The target is the exodeoxyribonuclease VII small subunit from Flammeovirgaceae.

Target sequence: MKEFMGKQKEKISYESALKELEEIQLALEQNEVPVDELSEKVKRANFLLEYCQDLLHKTEEDVNKILNREGK

Starting minibinder sequence: DDDDDDVDLLKLLAQIILRAAILAIKYALRVINSSSGGDSDTLSAIASALRAARQILNGALNFTKLILKKIKKKKKKQ

This is the structural model for those sequences.
Amino acid sequence: MKEFMGKQKEKISYESALKELEEIQLALEQNEVPVDELSEKVKRANFLLEYCQDLLHKTEEDVNKILNREGK
Amino acid sequence: DDDDDDVDLLKLLAQIILRAAILAIKYALRVINSSSGGDSDTLSAIASALRAARQILNGALNFTKLILKKIKKKKKKQ
């Protein structure tokens, strides 16, 4: 189940990850954020940022492969 | 040194870091979605934009980890 659910979250489009990151941003803008809530929001944000980082890495690798072929 | 000031600072830092990361991801997505050409000038611009976005995300990930570490320290002192 974790693998299934984790794959879904990792396959969630950039748009879903961005929407959730923006929701976390708005939640952190409140003046009364308990330390436990801050910790949970930052942990979730970290997961979403790693997801986006992996996607960007793959896209950059694909582009660089094309550039290497064309630059030769 | 004040615990209340530390939490407010961590919250402000998290807001700044997330805003920068969100903008970087949006920029990268705009570049990916708008790229219809396969010529080397377009691809080079895409690669540069993706690299810049990844650098910002790497920094953001490092800072979010530091924020979590500082939160853990405050919980231990309690």

Every structure and binding outcome described here is a computational prediction, not a measurement.

The first design, Ala21Glu + Leu43Trp + Asn58Asp, is predicted to destabilize the complex greatly. In the starting binder, Ala21 rests against the target's Leu49, Leu43 lies among its Val63, Ile66 and Leu67, and Asn58 grazes its Gln53. The variant cannot be placed reliably, so its contacts are unknown. A charge beside leucine or a bulky ring in an aliphatic patch could each be responsible.

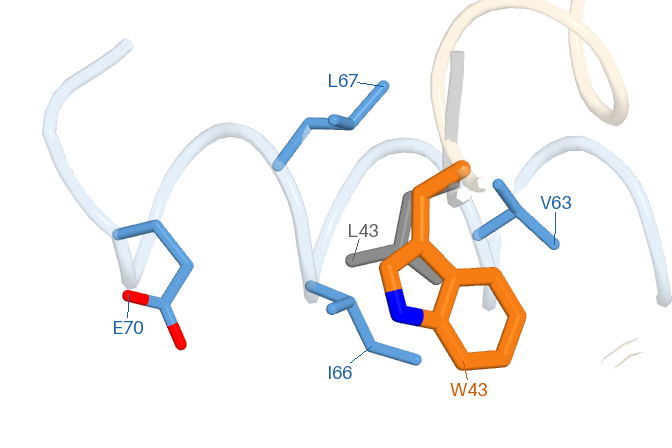
Leu43Trp with target Val63, Ile66, Leu67 and Glu70; in close-ups, the old side chain is gray, the new one orange and the target's residues blue. Only one of the repeated predictions is pictured each time, with dashes for its possible hydrogen bonds; the text follows the consensus of the predictions, so the two can differ.

For Ile22Phe + Thr64Ile + Lys65Val, predicted affinity is far lower than for the starting binder, again without a dependable binding geometry. The binder's Ile22 normally nestles among target Leu18, Leu21, Glu22 and Gln25, where a ring may not fit. Thr64 touches target Val42 and hydrogen-bonds to Asn46, a bond isoleucine's side chain cannot make. Lys65 has only marginal contacts to lose.

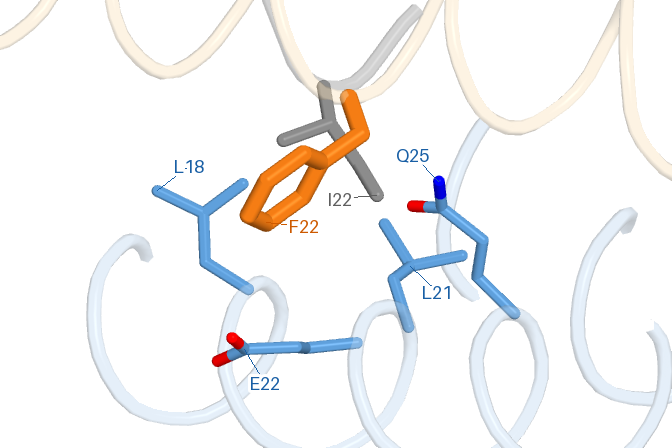
Ile22Phe with target Leu18, Leu21, Glu22 and Gln25.

Ala21Trp + Ile32His + Ser40Asn has a strongly negative predicted effect and also leaves the binder's position uncertain. Ile32 only skims target Thr59, as Ser40 does target Leu67 and Glu70. Crowding between tryptophan and target Leu49 is a plausible cause. Both replacements of Ala21 are larger and both accompany heavy losses, although neither is tested alone.

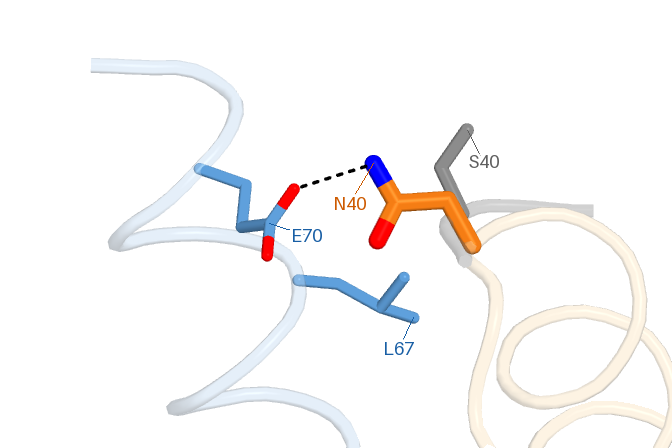
Ser40Asn with target Leu67 and Glu70.

With Val7Asn + Ile46Phe + Lys65Arg, the complex is predicted to be much less stable. Asn7 still meets target Val35, but now sets a polar amide against a hydrophobic group. Phe46 makes fuller contact with target Val63 than isoleucine does, and Arg65 gains a salt bridge to target Glu50. Nearby in the first helix, the binder's Gln15 loses its hold on target Leu28. These mixed changes do not clearly explain so large a loss.

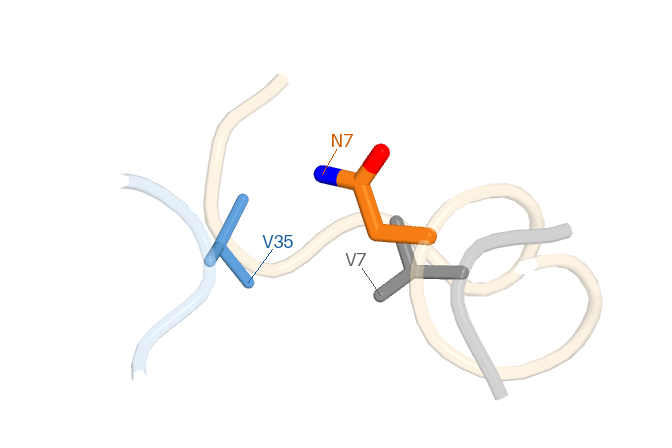
Val7Asn with target Val35.

Predicted affinity falls steeply with Leu43Phe + Leu57Phe + Leu61Tyr, and no trustworthy arrangement of the complex emerges. All three leucines belong to the binder's second helix. Leu43 covers the target patch around Ile66, Leu57 meets target Cys52, Gln53 and Leu56, and Leu61 meets target Asn46, Leu49 and Glu50. Rigid aromatic rings may be too bulky for one or more of these sites.

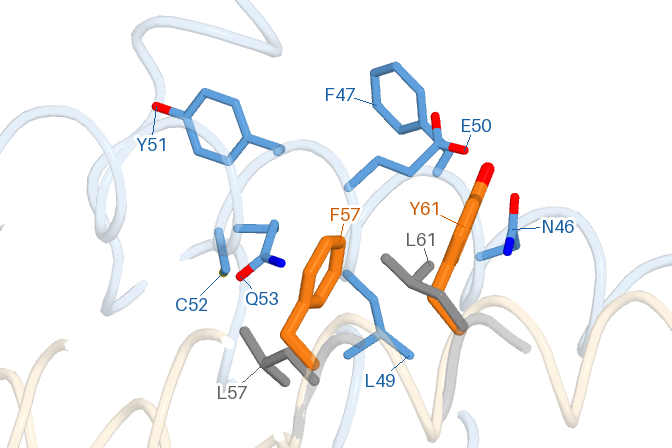
Leu57Phe + Leu61Tyr, laid onto the earlier design's pose, with target Asn46, Phe47, Leu49, Glu50, Tyr51, Cys52 and Gln53.

Ser44Lys leaves predicted affinity essentially unchanged. Serine hardly reaches target Leu67, whereas the longer lysine lies against it. Elsewhere, the binder's Lys11 gains hydrogen bonds to the target's loop while other contacts lapse, with no net benefit. The starting binder remains the best design so far.

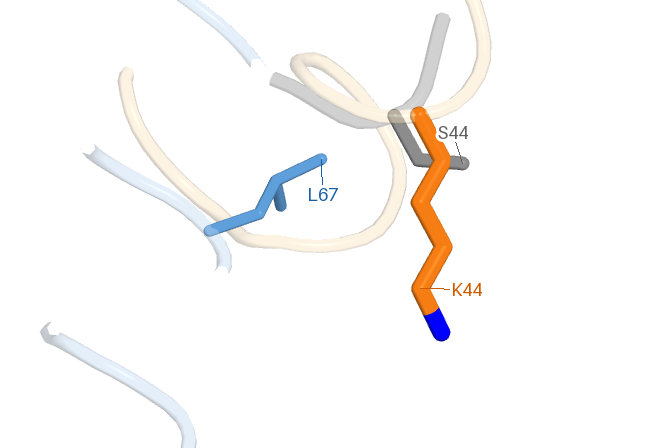
Ser44Lys with target Leu67.

The predicted effect of Ser44Thr is neutral as well. Threonine, like serine, only brushes target Leu67. Together with the lysine result, this suggests a peripheral position that accepts both short and long side chains.

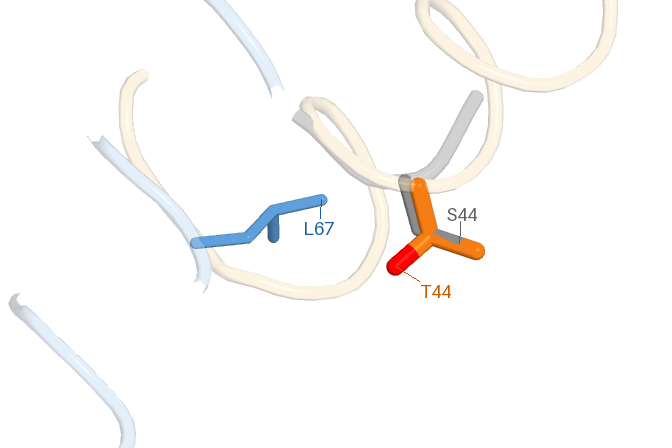
Ser44Thr with target Leu67.

Leu10Phe + Leu29Asn + Leu50Asn is predicted neither to stabilize nor to destabilize the complex appreciably. Binder position 10 stays at the fringe of target Leu38, and Asn29 retains the contact with target Tyr14. Asn50 keeps target Thr59 while exchanging Glu60 for Leu56. Asparagine resembles leucine in shape, which may suffice at these two sites despite its polarity.

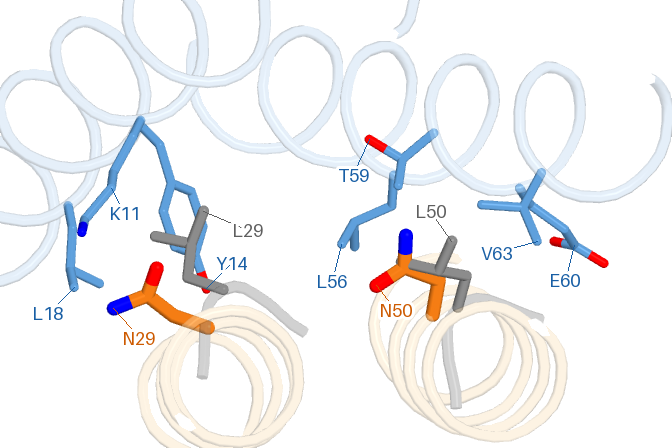
Leu50Asn + Leu29Asn with target Lys11, Tyr14, Leu18, Leu56, Thr59, Glu60 and Val63.

Arg54His is predicted to destabilize the complex. The binder's arginine stretches along target Gln53, Leu56 and His57, hydrogen-bonds to His57 and forms a salt bridge with Glu60. Histidine, shorter and mostly uncharged, engages only Gln53, and its hydrogen bonds there apparently do not compensate. The salt bridge between binder Arg19 and target Glu29 also disappears. This isolated mutation suggests that position 54 benefits from reach and positive charge.

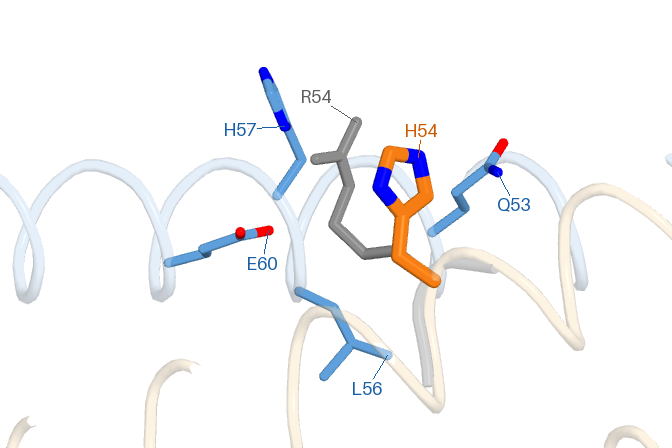
Arg54His with target Gln53, Leu56, His57 and Glu60.

Ser44Arg + Leu61Ile + Lys72Glu is predicted to stabilize the complex and becomes the best design so far. Arg44 lies against target Leu67. Ile61 keeps the leucine's contacts with target Leu49 and Glu50, adds Gln53, and engages Asn46 through a backbone hydrogen bond. Where Lys72 has no lasting partner, Glu72 hydrogen-bonds to target Ser39, near the positively charged Lys43. The binder's Ser40 also gains a hydrogen bond to target Glu70. Credit cannot be assigned to one mutation, though the neutral Ser44Lys result suggests that reaching Leu67 is not enough.

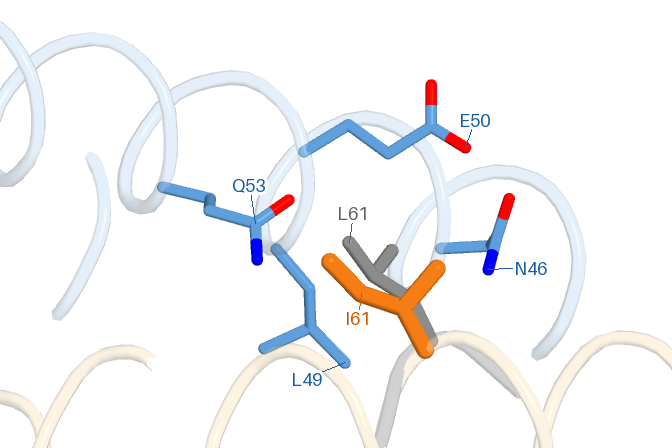
Leu61Ile with target Asn46, Leu49, Glu50 and Gln53.

Adding Asp8Arg + Ile25Leu + Lys26Arg gives a higher predicted affinity, and all three mutations are carried forward. Leu25 preserves the contacts with target Leu18 and Cys52 and adds Tyr14, both touching it and forming a backbone hydrogen bond. Arg26, like lysine, leans on target Leu18 and pairs with Glu22. Position 8 has no persistent partner before or after. Leucine's different branching may fit better, but its contribution is not isolated.

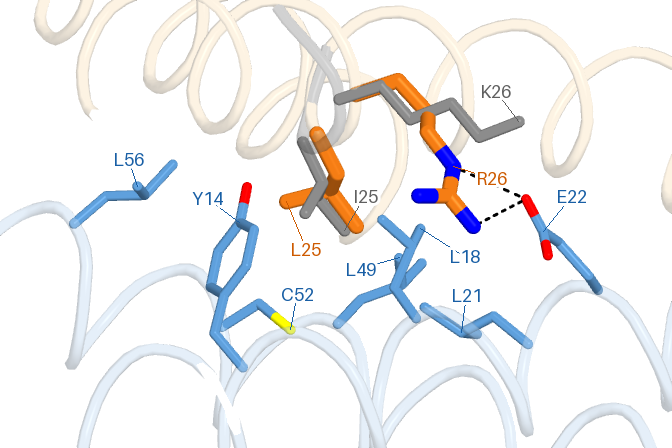
Ile25Leu + Lys26Arg with target Tyr14, Leu18, Leu21, Glu22, Leu49, Cys52 and Leu56.

Against this new best design so far, the predicted effect of Leu57His is strongly negative. Histidine keeps the leucine's current neighbors, target Leu49 and Gln53, and even hydrogen-bonds to the backbone of Leu49. However, binder Ala21 loses contact with Leu49, and binder Lys11 with target Leu28 and Val33. A polar ring probably fits this partly hydrophobic site poorly, and the effects appear to spread to the first helix.

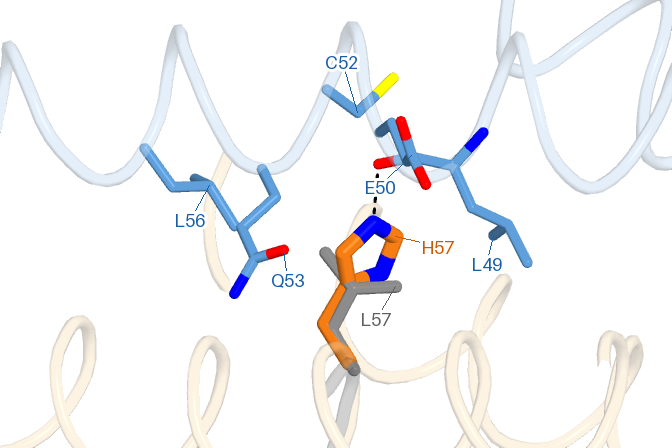
Leu57His with target Leu49, Glu50, Cys52, Gln53 and Leu56.

Lys11Gln raises predicted affinity and is kept in the best design so far. The binder's lysine touches target Leu28, Val33 and Leu38 and hydrogen-bonds to the backbone of Gln30. Glutamine stays against Leu28 and Leu38 while bonding to the backbone of Leu28, Asn31 and Val33. Its neutral amide can both donate and accept hydrogen bonds, which likely suits the exposed backbone where the target's helix turns into a loop. Binder Arg8 now forms a salt bridge with target Glu32, and binder Gln15 trades a hydrogen bond to the Leu28 backbone for one to target Gln25.

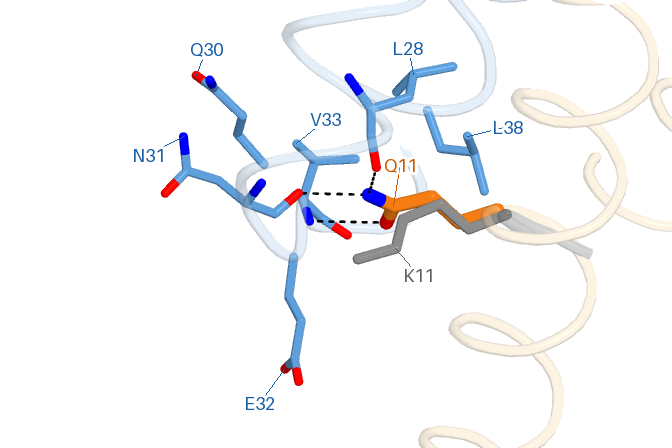
Lys11Gln with target Leu28, Gln30, Asn31, Glu32, Val33 and Leu38.

Predicted affinity is lower with Leu25Phe + Arg26Gln + Leu57Glu than for the best design so far. Phe25 gains target Leu56 but abandons Tyr14. Gln26 reduces the salt bridge with target Glu22 to a hydrogen bond, and Glu57 keeps target Gln53 but loses Leu49. Any of these could contribute, although the result agrees with the other replacements of Leu57 in pointing to an aliphatic preference.

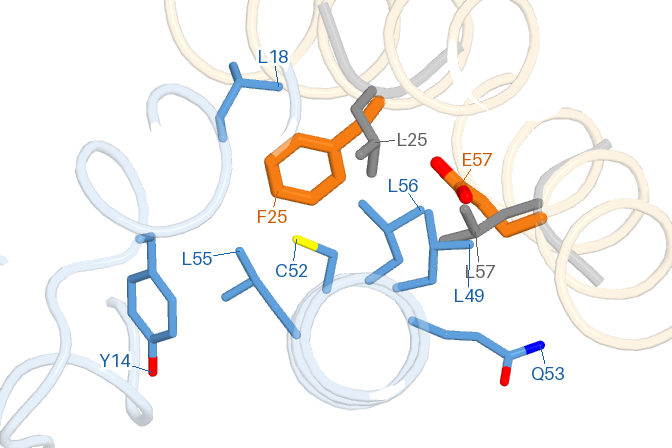
Leu25Phe + Leu57Glu with target Tyr14, Leu18, Leu49, Cys52, Gln53, Leu55 and Leu56.

Asp41Gly makes no appreciable difference to predicted affinity and is not retained. Neither residue at this binder position has a stable contact with the target. Binder Leu29 loses touch with target Glu15, apparently at little cost.

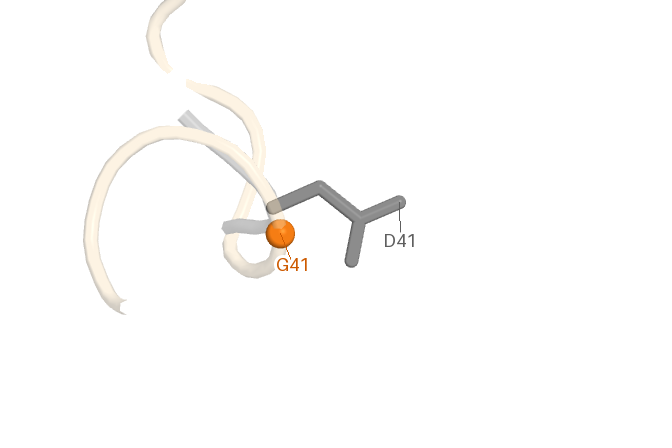
Asp41Gly, with no target residue close enough to be drawn.

For Ala47Val + Asn58Asp + Leu68Ile, the predicted effect is negligible, so these mutations are not carried forward. Val47 settles against target Glu60, Val63 and Asn64, which alanine only approaches. Ile68 adds target Asn46 to the leucine's Val42 and Lys43, while binder Lys65 loses Asn46. Position 58 remains marginal beside target Gln53. Fuller contact need not mean tighter predicted binding.

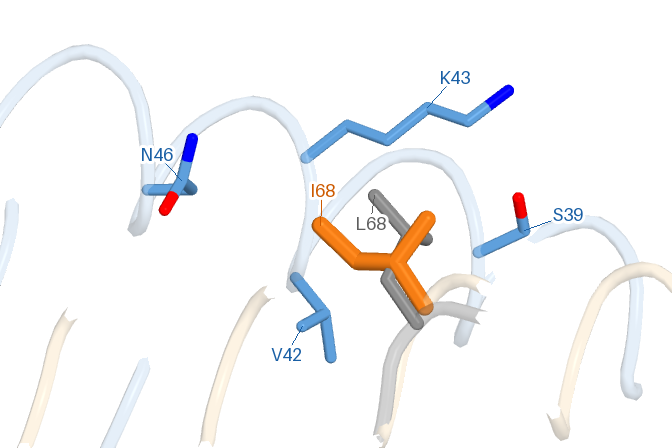
Leu68Ile with target Ser39, Val42, Lys43 and Asn46.

The best design overall carries Asp8Arg + Lys11Gln + Ile25Leu + Lys26Arg + Ser44Arg + Leu61Ile + Lys72Glu. Its predicted affinity is far higher than that of the starting binder, and its interface is modelled with confidence.

Final sequence: DDDDDDVRLLQLLAQIILRAAILALRYALRVINSSSGGDSDTLRAIASALRAARQILNGAINFTKLILKKIEKKKKKQ

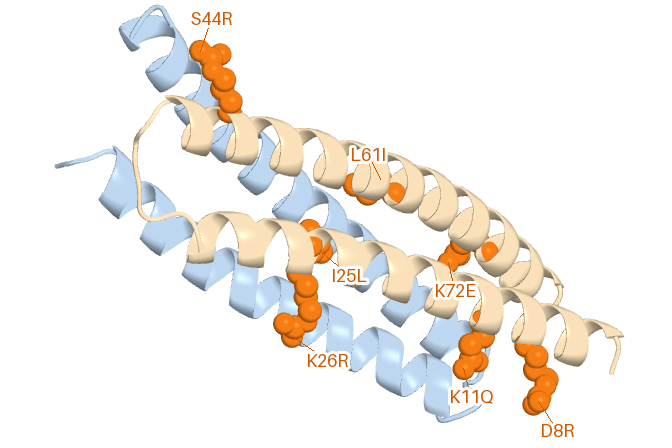
The whole final complex, with the target pale blue, the binder pale orange and the side chains that differ from the start as orange spheres.

For this target, the predictions favor two binder helices with an aliphatic contact face. The first places Ile22 and Leu25 around target Leu18, with Leu25 also reaching Tyr14. The second places Leu57 and Ile61 against target Leu49, and Leu43 against target Val63, Ile66 and Leu67. The evidence is most direct for Leu57, since the other positions change only in combination.

Among polar residues, single mutations support glutamine at binder position 11, facing the target's loop backbone, and arginine at 54, reaching target Glu60. The best design also pairs binder Arg8, Arg19, Arg26 and Lys65 with target Glu32, Glu29, Glu22 and Glu50, respectively, and binder Glu72 with target Lys43, although the individual value of these pairs is untested. Binder positions 41 and 44 appear permissive, as do 10, 29, 47, 50, 58 and 68 in the combinations tried.

The predictions argue against polar residues at binder position 57 and a short, uncharged one at 54. More tentatively, they discourage enlarging Ala21 or placing aromatic rings at 22, 25, 43 and 61. An added hydrogen bond or salt bridge is no assurance of higher predicted affinity, particularly when it comes at the expense of hydrophobic fit.